# Reshaping a nanobody against a Thermus DUF4388 protein

The target is a DUF4388 domain-containing protein from Thermus, or possibly one domain of it: MALFGSLDALPLEELLQLLAHKEGALEIWNLKDIPATTIYLKPGYIRSVDQGGRPLEALSAKATLQALLRARRGSFEFLPGAKPKHKVRLN

The starting binder is a nanobody: QVQLQESGGGLVQAGGSLRLSCAASGNTISDYNMGWYRQAPGKERELVASILVFGFTNYADSVKGRFTISRDNAKNTVYLQMNSLKPEDTAVYYCAAADDLFRLGLISGEDEWDYWGQGTQVTVSS

Here is the predicted structure of the unmutated complex.
């Protein structure tokens, strides 16, 4: 079942704590100065951080996550079991 | 790019309490996973407690219920509150930081931490 909400009600830190043991895609949009971003999760880690359907390289992914941690607005949706169509993995 | 300095160690009687501090400079700890390790004489360094950027905390079984890790981003400092201390808690305690934001669970391998403090001695007398 998909979850939908707003970062001003549930910040990314708390959202990732809830999702840390799950597999799926966390889609985030309506951000300030940050492109729409998809975080692909595996139990215990972030598999990739995608923008525009493309995986970010590790340094860009880290910078994006740091910015998202400070975001005060944005919409999110979690899609259980969703996987990227690429094989890139952060790590 | 981050320097860590521990403080608050010392000699304490069994049953007592200490609060260790780890002050960071050079970068903000809000962007780092933080942890406390300890090393007793003749033993390997072991993870005591960690707090991830995303707020996830982990504790060694031997300290659960007695130790609490916390961070104060305004003071750029992480703390280890140690209560009900036992002689087997005697060790040098090290603060560590990692910028691996891709982990959402336990970070326990010593080589997974990028920055280390110099250590502070905690001695618990019986």
């Amino acid at each position: 079942m998909a979850l939908f909400g707003s970062l001003d009600a549930l910040p990314l830190e708390e959202l990732l704590q809830l999702l840390a043991h799950k597999e799926g895609a966390l889609e985030i949009w309506n951000l300030k100065d940050i492109p729409a971003t998809t975080i692909y999760l595996k139990p215990g880690y972030i598999r990739s951080v995608d923008q525009g359907g493309r995986p970010l390289e590790a340094l860009s992914a880290k910078a994006t996550l740091q910015a998202l941690l400070r975001a005060r607005r944005g919409s999110f949706e979690f899609l259980p079991g969703a996987k990227p169509k690429h094989k890139v993995r952060l790590n | 790019q981050v320097q860590l300095q521990e403080s608050g160690g010392g000699l304490v009687q069994a049953g007592g309490s200490l609060r260790l501090s780890c002050a960071a400079s050079g970068n903000t700890i809000s962007d780092y996973n933080m942890g406390w390790y300890r090393q007793a004489p003749g033993k390997e360094r072991e993870l005591v407690a960690s707090i991830l950027v995303f707020g996830f905390t982990n504790y060694a079984d031997s300290v659960k219920g007695r130790f609490t890790i916390s961070r104060d981003n305004a003071k750029n400092t992480v703390y280890l509150q140690m209560n009900s201390l036992k002689p087997e808690d005697t060790a040098v305690y090290y603060c560590a930081a990692a910028d691996d934001l891709f982990r959402l669970g336990l970070i326990s391998g010593e080589d997974e931490w990028d920055y280390w403090g110099q250590g502070t001695q905690v001695t618990v007398s019986s």

The site spans two helical stretches of the target, Glu13 to Ala20 and Ala58 to Leu69, along with Gly44, strand residues Tyr45 and Ile46, and loop residues Leu90 and Asn91. The nanobody reaches it with CDR1 (Asp31), CDR2 (around Phe54) and CDR3 (Asp99 onward). Numbering is sequential along each chain and follows no antibody scheme.

None of these binders has been made or tested, so all structures and binding effects are predictions. Each variant is compared with its parent, the best design so far.

## D100F and F102L

Binder Asp100 has no lasting contact, while Phe102 nestles among target Ile46, Ala58, Ala61, Lys62, Leu65 and Leu90, its backbone hydrogen-bonded to that of Ile46. The calculation strongly disfavors the pair. No reliable binding geometry emerges; losing the ring is a plausible cause, though neither swap is isolated.

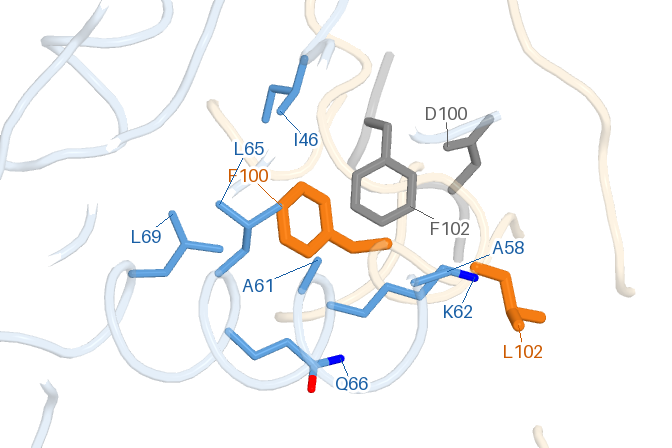
F102L and D100F overlaid on the parent's pose, with old side chains gray, new ones orange, and target residues including Ile46 and Leu65 blue. Throughout, dashed lines are the polar contacts of just the one model drawn; a bond that most other predictions lack is treated as absent in the text.

## D31Q, L101S and F102L

Binder Asp31 touches target Gln66 and forms a salt bridge with Arg70, Leu101 rests on Leu65 and Gln66, and Phe102 occupies the Ile46 pocket. This combination is predicted to diminish binding. Its placement is uncertain, perhaps because two neighbors lose nonpolar surface.

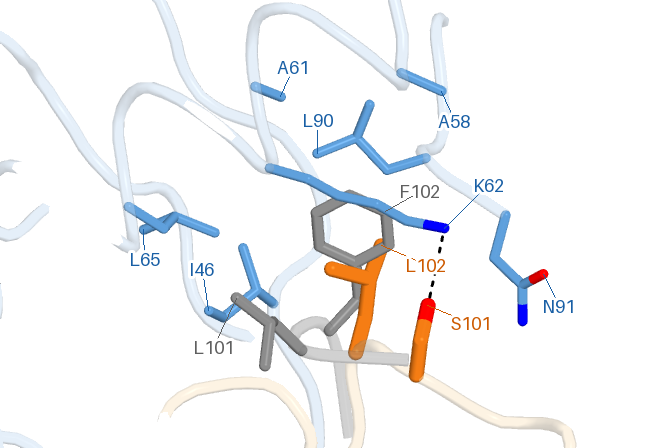
F102L and L101S near target Ile46, Lys62 and Leu65.

## F102H and G105M

The binder's pocket residue changes alongside Gly105, which grazes target Gly44. The swaps are predicted to be very harmful. No convincing complex forms, and histidine may be too polar for the pocket.

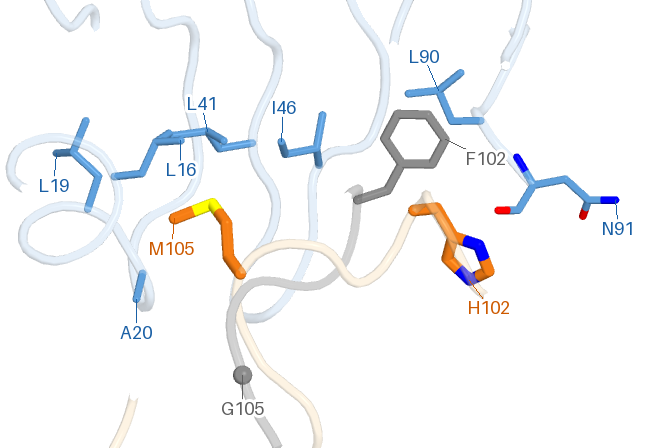
F102H and G105M near target Leu16, Ala20 and Ile46.

## G55S

Binder Gly55 skims target Glu13 and Gln17. Serine is predicted to be harmless but offers no gain, so the parent stays. It only brushes Glu13, probably too lightly to matter.

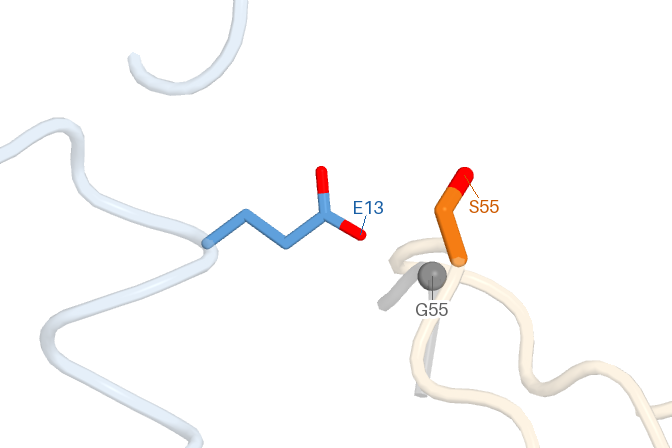
G55S beside target Glu13, with the parent overlaid on the new pose.

## L104I

Binder Leu104 lies against target Ala20, Gly44, Tyr45 and Ile46, and shares a backbone hydrogen bond with Gly44. The calculation has no real preference, and leucine stays. Isoleucine keeps these contacts and adds target Leu16, which binder Phe54 loses. This and other shifts appear to cancel out.

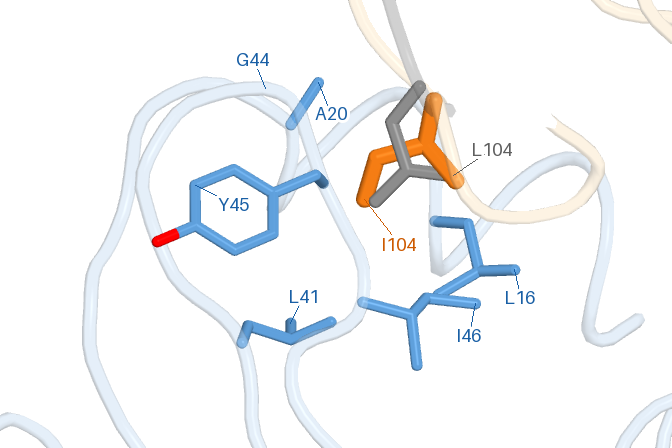
L104I among target Leu16, Ala20, Gly44 and Ile46.

## R103K

Binder Arg103 only brushes target Gly44 and Tyr45. Predicted binding is essentially unchanged, and the swap is dropped. Lysine reaches target Asn91, but exchanging positive side chains at this edge seems to matter little.

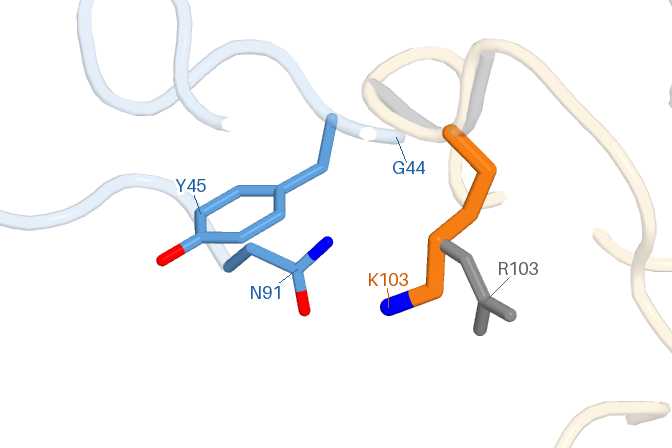
R103K near target Gly44, Tyr45 and Asn91.

## D99K and L101F

Binder Asp99 forms a salt bridge with target Lys62, and Leu101 leans on Leu65 and Gln66. Together the swaps are predicted to boost binding greatly, making this the new parent.

Phe101 covers target Lys62, Leu65 and Gln66, while Lys99 has no stable partner. Binder Phe54 gains target Ile46 and Leu65. Broader nonpolar packing may outweigh the salt bridges lost by Asp99 and Asp31, though neither swap can be credited alone.

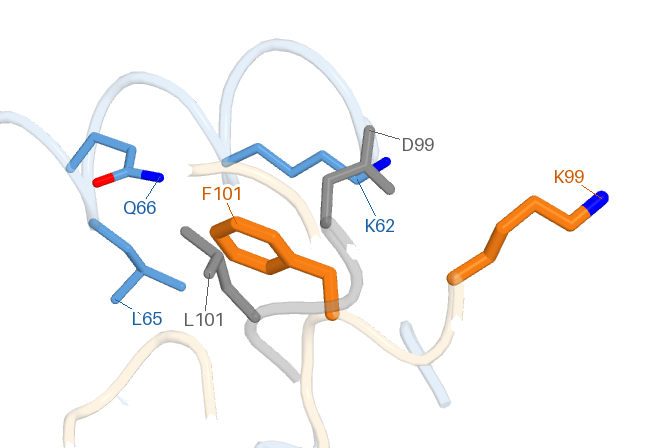
L101F and D99K with target Lys62, Leu65 and Gln66.

## F102K

Binder Phe102 still sits among target Ile46, Ala61, Lys62, Leu65 and Leu90. Lysine is heavily disfavored by the calculation. This swap alone leaves no dependable pose, probably because it puts a charge in a greasy pocket beside the target's own lysine.

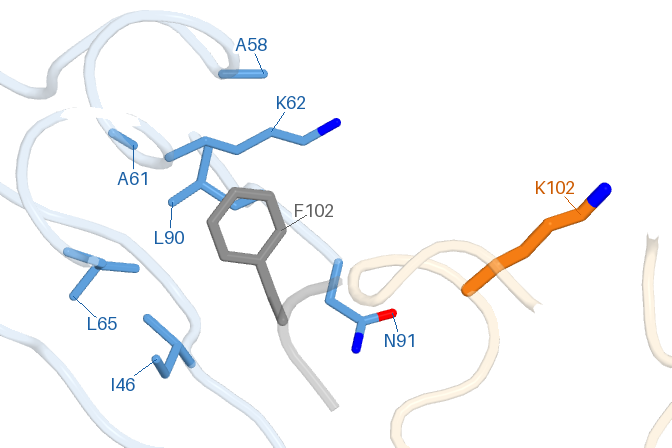
F102K overlaid on the parent's pose near target Ile46, Lys62 and Leu90.

## F56I

Binder Phe56 contacts target Leu16, Gln17 and Ala20. The swap is predicted to be helpful and is carried forward. Ile56 keeps only Gln17, but binder Gly105 gains a backbone hydrogen bond to target Gly44. The smaller side chain may let CDR3 settle closer.

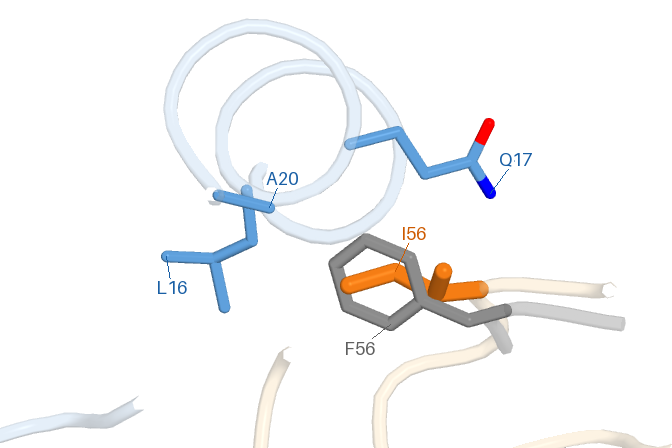
F56I beside target Leu16, Gln17 and Ala20.

## V53Y and D100T

Binder Val53 and Asp100 lightly touch target Leu69 and Asn91, respectively. Changing both is predicted to diminish binding sharply. Thr100 finds no lasting partner, and Tyr53 presses on target Lys62 and Gln66. Binder Phe101 loses Gln66 and Gly55 loses a hydrogen bond to Gln17, so tyrosine may be crowding its neighbors.

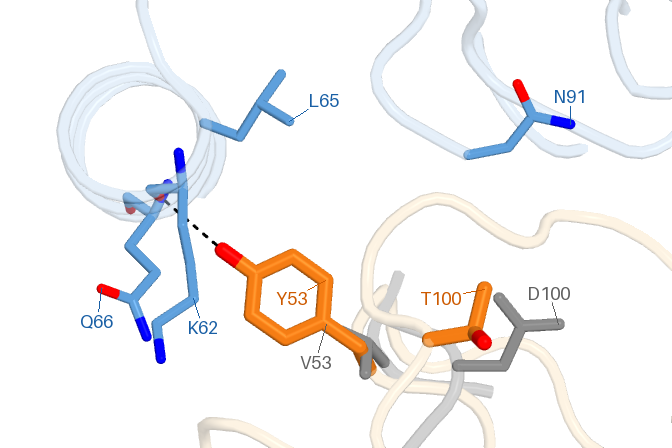
V53Y and D100T with target Lys62, Gln66 and Asn91.

## D31V and V53T

In this parent, Asp31 hydrogen-bonds to target Gln66, and Val53 grazes Leu69. The calculation disfavors the variant. Val31 merely skims target Lys62 and Gln66, and Thr53 has no steady contact. Those losses may outweigh binder Phe101's added contact with target Leu65.

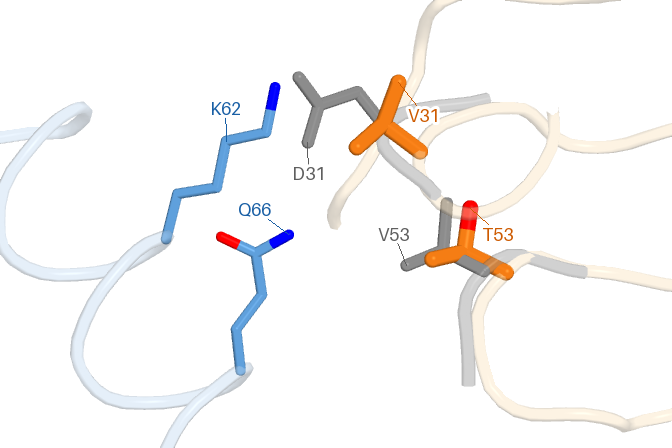
D31V and V53T near target Lys62 and Gln66.

## G55N, F101D and F102L

Binder Gly55 bonds through its backbone to target Gln17, Phe101 covers Lys62 and Gln66, and Phe102 fills the pocket. The trio is predicted to be severely harmful.

Asn55 just reaches target Glu13, and Asp101 trades helix packing for a backbone hydrogen bond to Asn91. Leu102 keeps its backbone bond but packs against only Lys62 and Leu90. Removing both rings likely leaves the site underfilled.

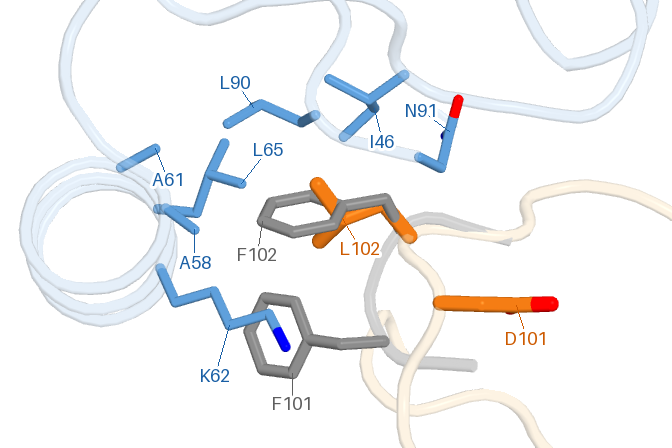
F102L and F101D with target Ile46, Lys62, Leu90 and Asn91.

## G105V

Binder Gly105 shares a backbone hydrogen bond with target Gly44. Valine is strongly disfavored by the calculation. It touches target His21 and Gly44, but the bond disappears, as does binder Gly55's bond to Gln17. Branching next to the backbone may distort the loop.

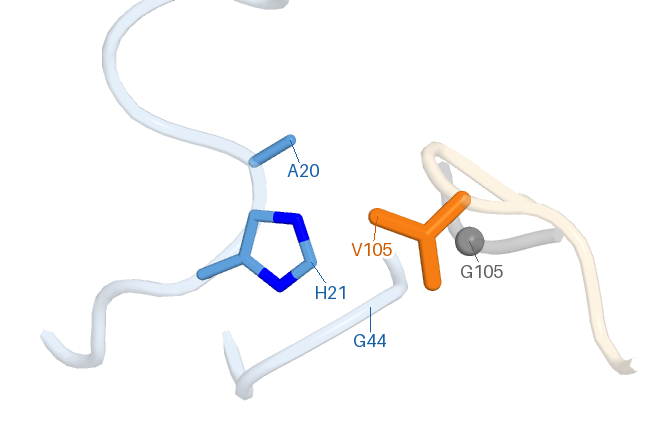
G105V beside target Ala20, His21 and Gly44.

## G105K

The same glycine, bonded to target Gly44, now becomes lysine. This is predicted to be harmless, with no gain, and glycine stays. Lys105 preserves the bond and lies along target Gly44 and Tyr45, suggesting that an unbranched side chain fits where valine struggles.

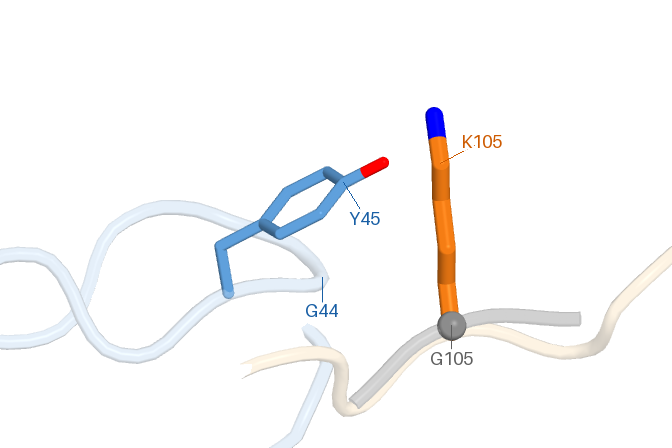
G105K beside target Gly44 and Tyr45.

## D31L, G55S and L106P

Binder Asp31 hydrogen-bonds to target Gln66 and Gly55 to Gln17, while Leu106 has no regular partner. The calculation favors this set, which becomes the parent.

Ser55 hydrogen-bonds to target Glu13, Leu31 grazes Gln66, and binder Phe101 adds Leu65. Pro106 makes no steady contact but might stiffen CDR3. G55S alone is neutral in the starting design, so the contacts cannot tell us which swap helps.

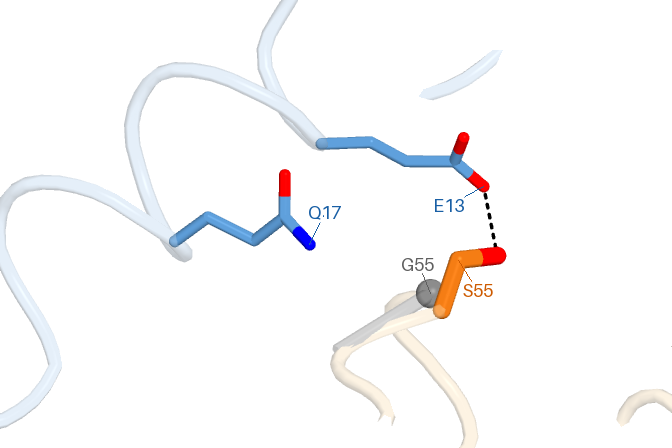
G55S near target Glu13 and Gln17.

## F54M, F102Y and R103H

Binder Phe54 spans target Leu16, Ile46, Leu65 and Leu69, Phe102 holds the pocket, and Arg103 skims Gly44 and Tyr45. These swaps are predicted to diminish binding greatly. The binder cannot be placed reliably; burying tyrosine's hydroxyl or losing the Phe54 ring could be responsible.

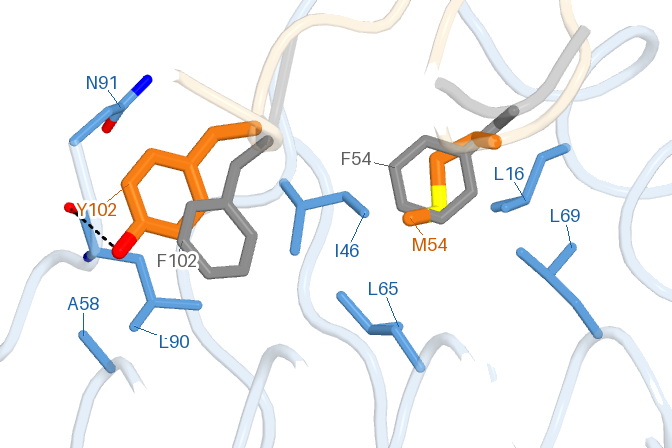
F102Y and F54M among target Leu16, Ile46, Leu65 and Leu69.

## F102R and L104A

Binder Phe102 and Leu104 flank target Ile46, making backbone bonds to Ile46 and Gly44, respectively. Replacing both is predicted to be very harmful. No trustworthy pose results, plausibly because arginine brings charge to the pocket while alanine removes nearby packing.

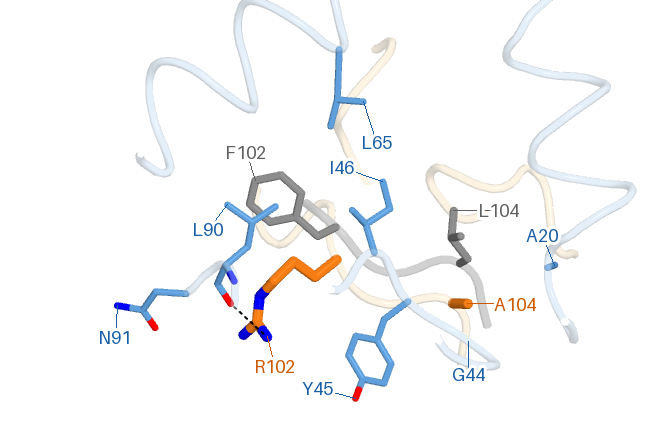
F102R and L104A near target Gly44, Tyr45, Ile46 and Leu65.

## What this target wants

The best design carries D31L, G55S, F56I, D99K, L101F and L106P, and the calculation strongly favors it over the start: QVQLQESGGGLVQAGGSLRLSCAASGNTISLYNMGWYRQAPGKERELVASILVFSITNYADSVKGRFTISRDNAKNTVYLQMNSLKPEDTAVYYCAAAKDFFRLGPISGEDEWDYWGQGTQVTVSS

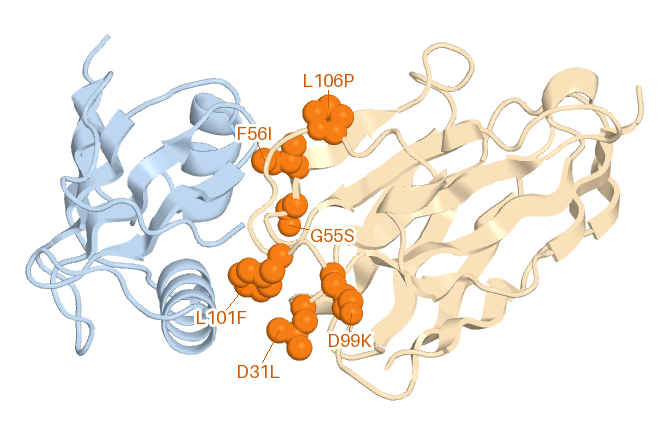
The final complex, with the target pale blue, the binder pale orange and changed side chains as orange spheres.

The predictions favor a hydrophobic core held by backbone hydrogen bonds. In the confidently modelled final interface, binder Phe102 fills the pocket by target Ile46, Phe54 bridges the helices, Phe101 covers Lys62 and Leu65, and Leu104 lies along the strand, where isoleucine also appears tolerated. The backbones of binder residues 102, 104 and 105 pair with target Ile46 and Gly44.

At the binder's rim, the predictions prefer isoleucine to phenylalanine at 56, accept serine at 55, and allow glycine or lysine at 105. The starting salt bridges appear dispensable.

They argue against valine at 105 and, less certainly, tyrosine or threonine at 53 and small polar residues at 101, which appear only alongside other swaps. Above all, they favor keeping Phe102: every variant replacing it fares worse, although only lysine is tried alone.